Nanobody edits at the surface of RsfS

The target is ribosomal silencing factor RsfS from unclassified Elusimicrobiota: MENTTKKIAPITLAKEAARLFWGKKGKKIVVLNVHKLTTIADYIVIGTVESSVQMATVYDFIAAHFKQKGCFQIERQQTKVEQSPNWRIMDYGSVIVNIMTQPTREFYSLEKIWHKARKLTFR

The starting binder is a nanobody, numbered sequentially along its chain: QVQLQESGGGLVQAGGSLRLSCVASGRSLSSDYMVWFRQAPGKERKFVAAIIDRQSESAESVKGRFTISRDNAKNTVHLQMNSLKPEDTAVYYCHSFTLNRQGFYWGKGTQVTVSS

All structures and binding outcomes here are computed predictions, not measurements.

What happens when the starting binder takes Ile52Tyr in CDR2 and Arg101Ile in CDR3? The modelled interaction gets much weaker, so the starting design remains the parent, the best design so far. Tyr52 keeps the target's Ile40 and Trp114 but loses Ile113. Arg101 hydrogen-bonds to the target's Gln73 and Ile89 backbone and lies against Arg76, Gln78 and Glu82, whereas the shorter, nonpolar isoleucine only grazes Thr79. Either edit could be responsible.

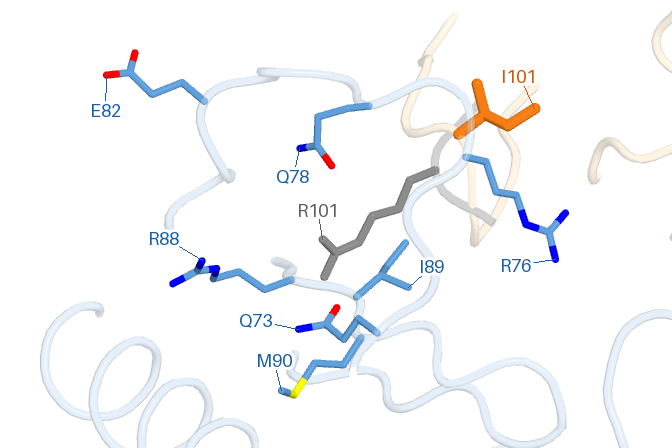
Arg101Ile near the target's Gln73, Arg76, Glu82 and Ile89, with the old side chain gray, the new one orange and target residues blue. Only one of the repeated predictions is pictured each time, with dashes for its possible hydrogen bonds; the text follows the consensus of the predictions, so the two can differ.

How does Ile52Thr fare by itself? It weakens the modelled interaction and is dropped. Threonine hydrogen-bonds to the target's Leu37 backbone and still meets Trp114, but gives up Ile40 and Ile113. Nearby contacts shift too, with the binder's Tyr33 and Gln55 losing their bond and packing, respectively, at Trp114. A small polar side chain probably covers this hydrophobic patch less well than isoleucine.

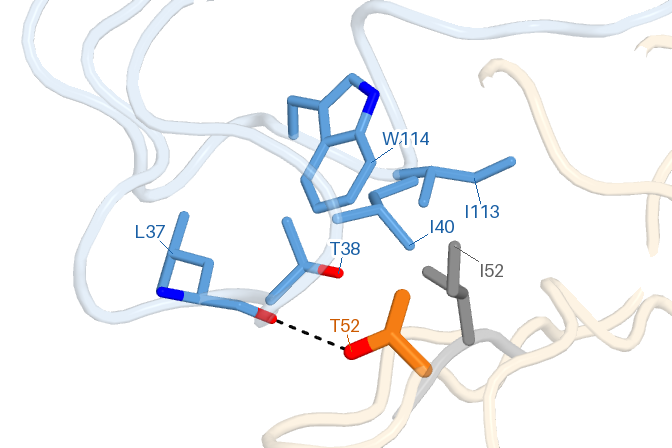
Ile52Thr beside the target's Leu37, Ile40, Ile113 and Trp114.

What does Asn100Gln do in CDR3? The modelled interaction gets stronger, and this design becomes the parent. Both residues rest against the target's Arg76 and hydrogen-bond to it through their own backbone. Glutamine also reaches the target's Ile40, touching it and bonding to its backbone. The extra methylene seems to carry the same amide group to a partner that asparagine cannot reach.

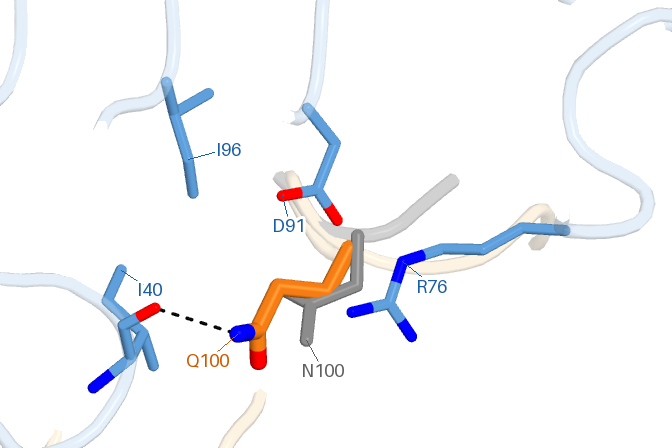
Asn100Gln with the target's Ile40 and Arg76.

What follows from pairing Ala50Val in CDR2 with Phe104Arg in CDR3? The pair makes the modelled interaction weaker, and neither edit is kept. Valine sits against the target's Ile113, which alanine only brushes, and arginine takes over phenylalanine's contact with the target's Trp87. The binder's Gln55 gains Ile113, while its Phe47 leaves Ser109. These exchanges neither explain the decline clearly nor single out one edit.

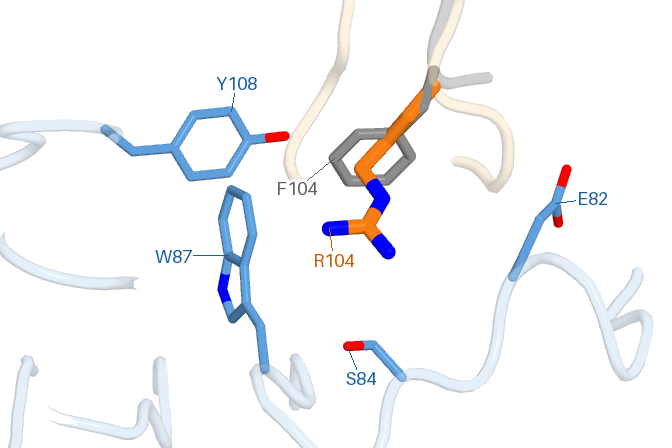
Phe104Arg among the target's Glu82, Ser84, Trp87 and Tyr108.

How does the parent respond to Leu99Met in CDR3? Its modelled interaction weakens, so leucine stays. Leucine lies against the target's Trp87 and Ile96, while methionine keeps Ile96 and trades Trp87 for Ile89 and Leu110. The binder's Phe97 also loses Leu110, and its Tyr33 shifts from Trp114 to the Tyr108 backbone. Both side chains are hydrophobic, so the branched shape of leucine may be what suits this site.

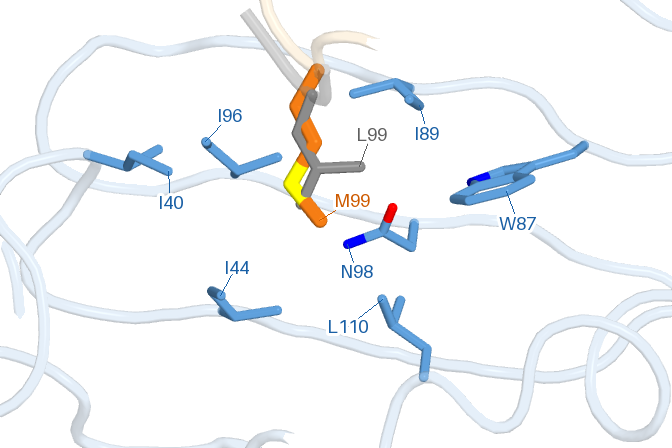
Leu99Met with the target's Trp87, Ile89, Ile96 and Leu110.

Back in CDR2, what is the effect of Asp53Glu? This step strengthens the modelled interaction and supplies the new parent. Aspartate already touches the target's Thr38 and hydrogen-bonds to it and to the Thr39 backbone. Glutamate keeps all of this, adding a bond to the Thr39 side chain and packing against it. The longer acid probably fits the loop's hydroxyl groups better, although the binder's Glu57 loses a bond to the target's His115.

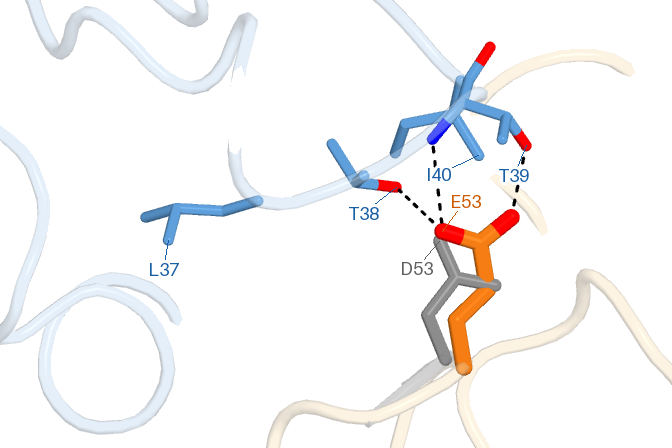
Asp53Glu at the target loop containing Thr38 and Thr39.

What comes of Glu57Ser in CDR2 together with Phe97Val in CDR3? The modelled interaction grows stronger, and both edits pass into the parent. Serine retains contact with the target's Lys112 and Ile113, while valine retains Trp87 and Tyr108 but loses Leu110. The binder's Tyr33 leaves Trp114, bonds to the backbone of the target's Tyr108 and Ser109, and meets Ile113; its Ile52 loses Ile40. Smaller side chains may let Tyr33 settle differently, but neither edit can be credited alone.

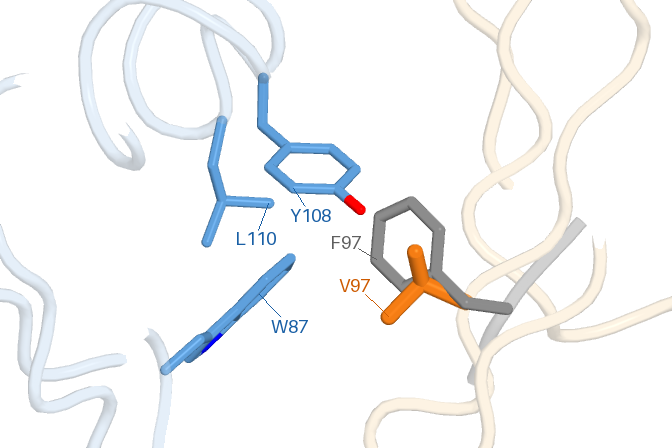
Phe97Val with the target's Trp87, Tyr108 and Leu110.

What does Arg101Ser change in CDR3? The modelled interaction stays about the same, and the parent is retained. By this step Arg101 has lost most of its starting contacts and rests only against the target's Arg76. Serine does likewise, though the binder's Gln100 stops packing there. In this parent, arginine's length and charge appear to add little.

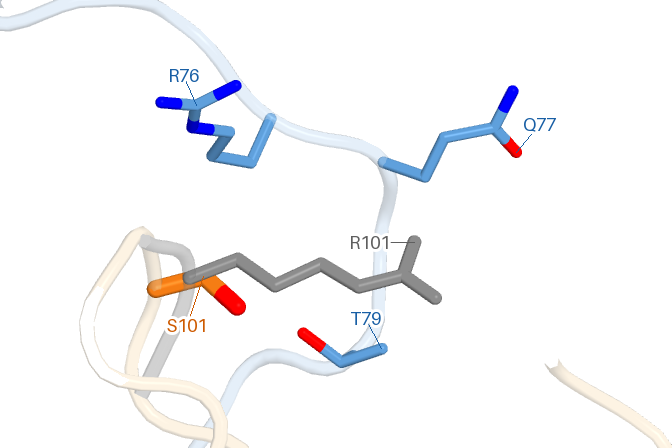
Arg101Ser near the target's Arg76, Gln77 and Thr79.

And if Arg101Ser comes with Gly103Glu, also in CDR3? There is no real change in the modelled interaction, and neither edit is adopted. Ser101 now only skims the target's Arg76. Gly103 grazes the target's Thr79, while glutamate finds no lasting partner, so its charge presumably goes unused. Elsewhere, the binder's Leu99 gains Leu110 and its Gln100 loses packing against Arg76.

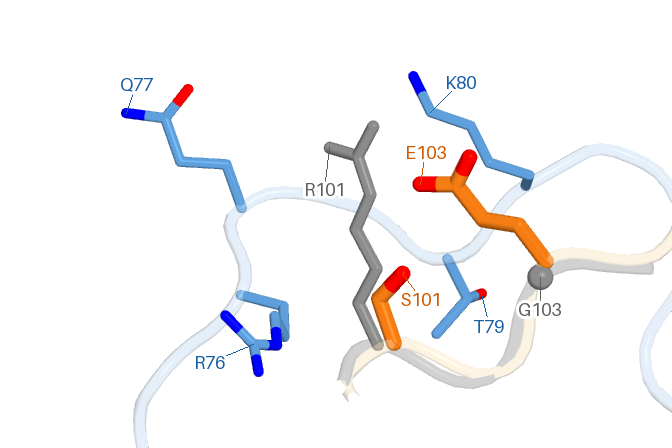
Arg101Ser and Gly103Glu near the target's Arg76, Thr79 and Lys80.

How do Ala59Trp in CDR2 and Gln100Trp in CDR3 fare together? With both, the modelled interaction is weaker, and the parent stands. Trp59 loses alanine's faint touch on the target's Lys112, and the binder's neighbouring Ser58 loses its backbone bond to that lysine. Trp100 spreads over the target's Ile40, Arg76 and Asp91 but lacks glutamine's backbone bond to Arg76. Added bulk may displace these bonds, though the cost cannot be assigned to either tryptophan.

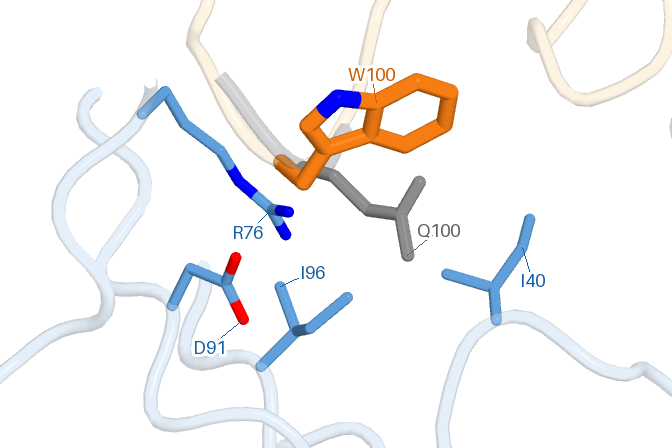
Gln100Trp with the target's Ile40, Arg76 and Asp91.

What about Tyr105His at the end of CDR3? The modelled interaction holds roughly level, so tyrosine remains. Tyrosine makes no persistent contact with the target, and histidine only brushes its Glu82. This position seems too peripheral for the choice of ring to matter.

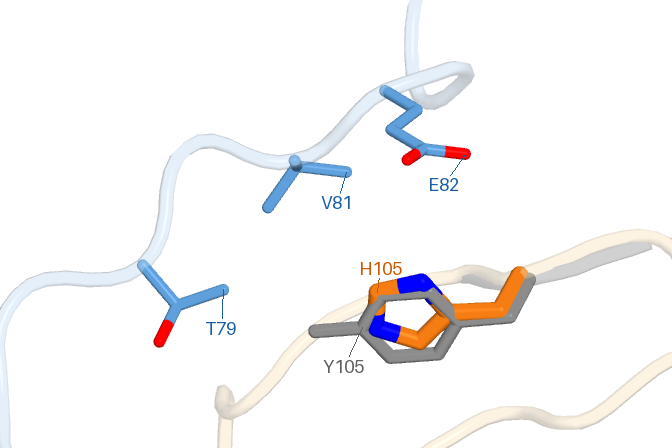
Tyr105His near the target's Thr79, Val81 and Glu82.

What results from Gln102Gly in CDR3? The strength of the modelled interaction hardly moves, and the edit is set aside. Glutamine bonds to the target's Trp87 backbone and lies along Arg88 and Ile89, whereas glycine makes only glancing contact with Glu82, Gln83 and Ile89. The binder's Leu99 gains Leu110, which may compensate, or glutamine's contacts may simply be worth little.

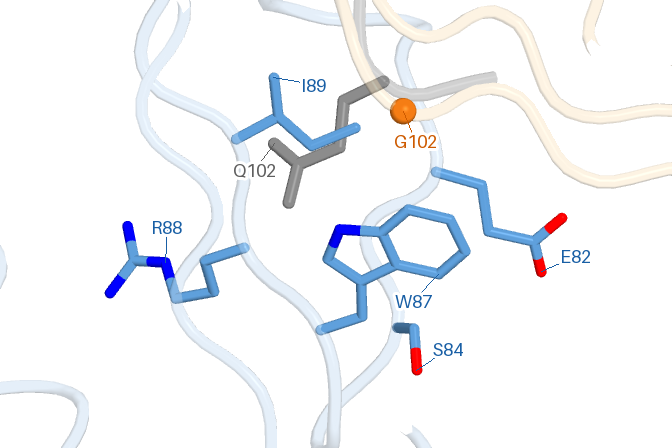
Gln102Gly beside the target's Trp87, Arg88 and Ile89.

Where does Phe104Lys in CDR3 lead? It leaves the modelled interaction essentially unchanged and is not carried forward. Phenylalanine rests against the target's Trp87, while lysine passes loosely by Glu82, Ser84, Trp87 and Tyr108. The binder's Gln102 loses its bond to Trp87 as Leu99 gains Leu110. Tolerance of lysine suggests that positive charge alone does not explain the earlier Ala50Val and Phe104Arg result, though the parent differs.

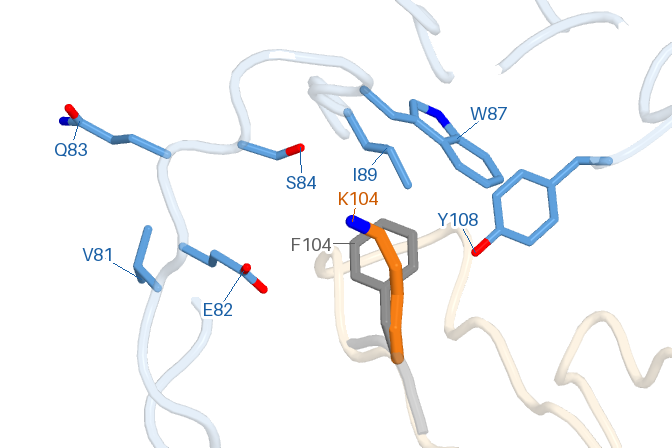
Phe104Lys among the target's Glu82, Ser84, Trp87 and Tyr108.

In CDR1, what does Tyr33Asn do? The modelled interaction becomes far weaker, and tyrosine is kept. Tyrosine hydrogen-bonds to the backbone of the target's Tyr108 and Ser109 while its ring nestles against Leu110 and Ile113. Asparagine loses the bonds and scarcely reaches the hydrophobic pair. The binder's Gln55, Ser58 and Gln102 also lose contacts, suggesting that the long ring and its hydroxyl steady the wider interface.

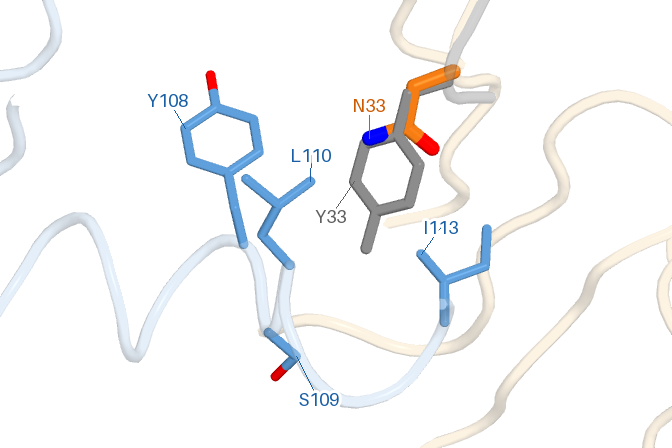
Tyr33Asn facing the target's Tyr108, Ser109, Leu110 and Ile113.

What happens with Phe104Ala in CDR3? Little changes in the strength of the modelled interaction, and the parent stays. Alanine gives up the target's Trp87 and has no regular contact of its own. The binder's Gln100 and Gln102 lose hydrogen bonds, while its Leu99 again gains Leu110. Together with the lysine result, this suggests that the ring at 104 is dispensable in this parent.

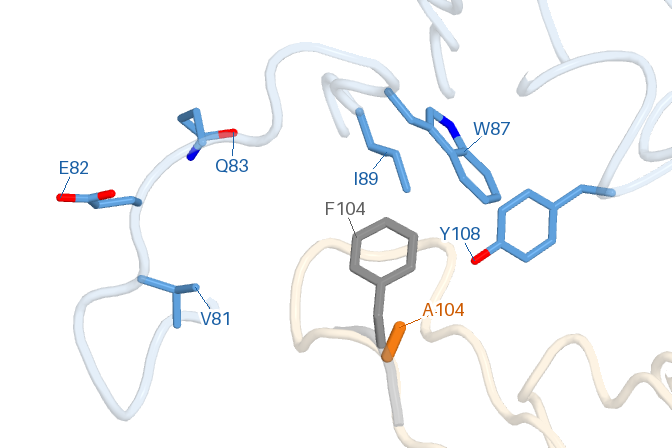
Phe104Ala near the target's Val81, Trp87 and Tyr108.

How do Gln55Leu and Ser58Tyr play out in CDR2? The modelled interaction comes out about even, so neither is taken up. Leucine keeps the target's Leu37 and Ile113 and adds Trp114, but cannot make glutamine's bond to the Leu37 backbone. Hydrophobic contact may be offsetting the lost bond. Position 58 bonds to the target's Lys112 through its own backbone, which tyrosine does just as serine does.

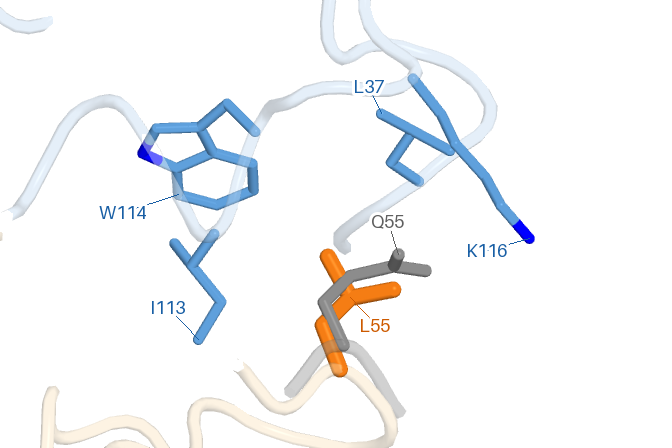
Gln55Leu with the target's Leu37, Ile113 and Trp114.

What is the outcome of Ile51Val in CDR2? The modelled interaction is much as before, and isoleucine stays. Both side chains only graze the target's Ile113, so removing a methyl group probably alters little at the interface.

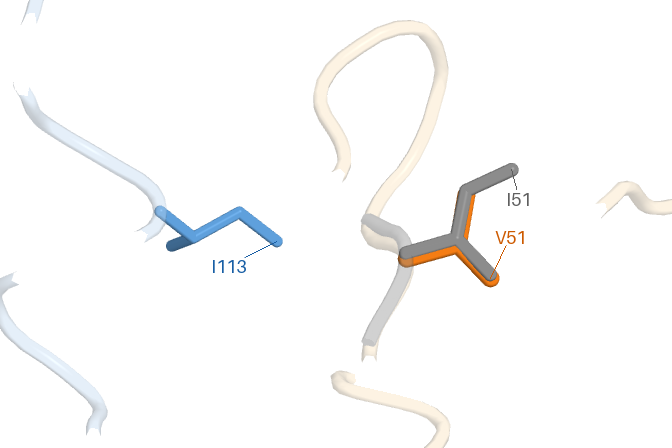
Ile51Val beside the target's Ile113.

The best design overall carries Asp53Glu, Glu57Ser, Phe97Val and Asn100Gln, and its modelled interaction is much stronger than that of the start, with a confidently predicted interface.

Its sequence is: QVQLQESGGGLVQAGGSLRLSCVASGRSLSSDYMVWFRQAPGKERKFVAAIIERQSSSAESVKGRFTISRDNAKNTVHLQMNSLKPEDTAVYYCHSVTLQRQGFYWGKGTQVTVSS

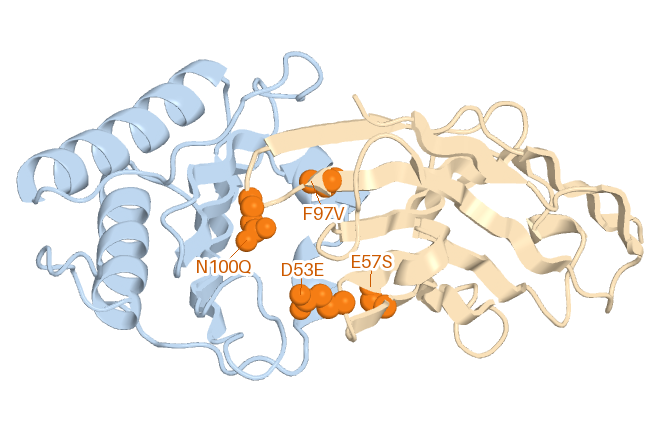
The whole final complex, with the target pale blue, the binder pale orange and side chains that differ from the start shown as orange spheres.

What does this target want from a binder? The predictions favor good coverage of its helical surface from Phe107 to Trp114. The clearest requirement is the binder's Tyr33, which combines a ring for the target's Leu110 and Ile113 with a hydroxyl for the nearby backbone. They also favor branched hydrophobic side chains: the binder's Ile52 against Ile113 and Trp114, and its Leu99 against Trp87. The binder's Phe37, Arg45, Phe47, His95 and Trp106 surround the target's Phe107 and Tyr108, although no step tests them.

At the target loop from Thr38 to Ile40, the predictions favor polar side chains with enough reach, namely glutamate at binder position 53 and glutamine at 100. The smaller Ser57 and Val97 are favored as a pair. In the final design, binder positions 51 and 101 to 105 tolerate the replacements tried, as do 55 and 58 together, without a predicted gain.

The predictions argue against putting a small polar residue at binder position 33 or 52, or methionine at 99. They also disfavor Ile52Tyr with Arg101Ile, Ala50Val with Phe104Arg, and Ala59Trp with Gln100Trp, although these results apply only to the pairs.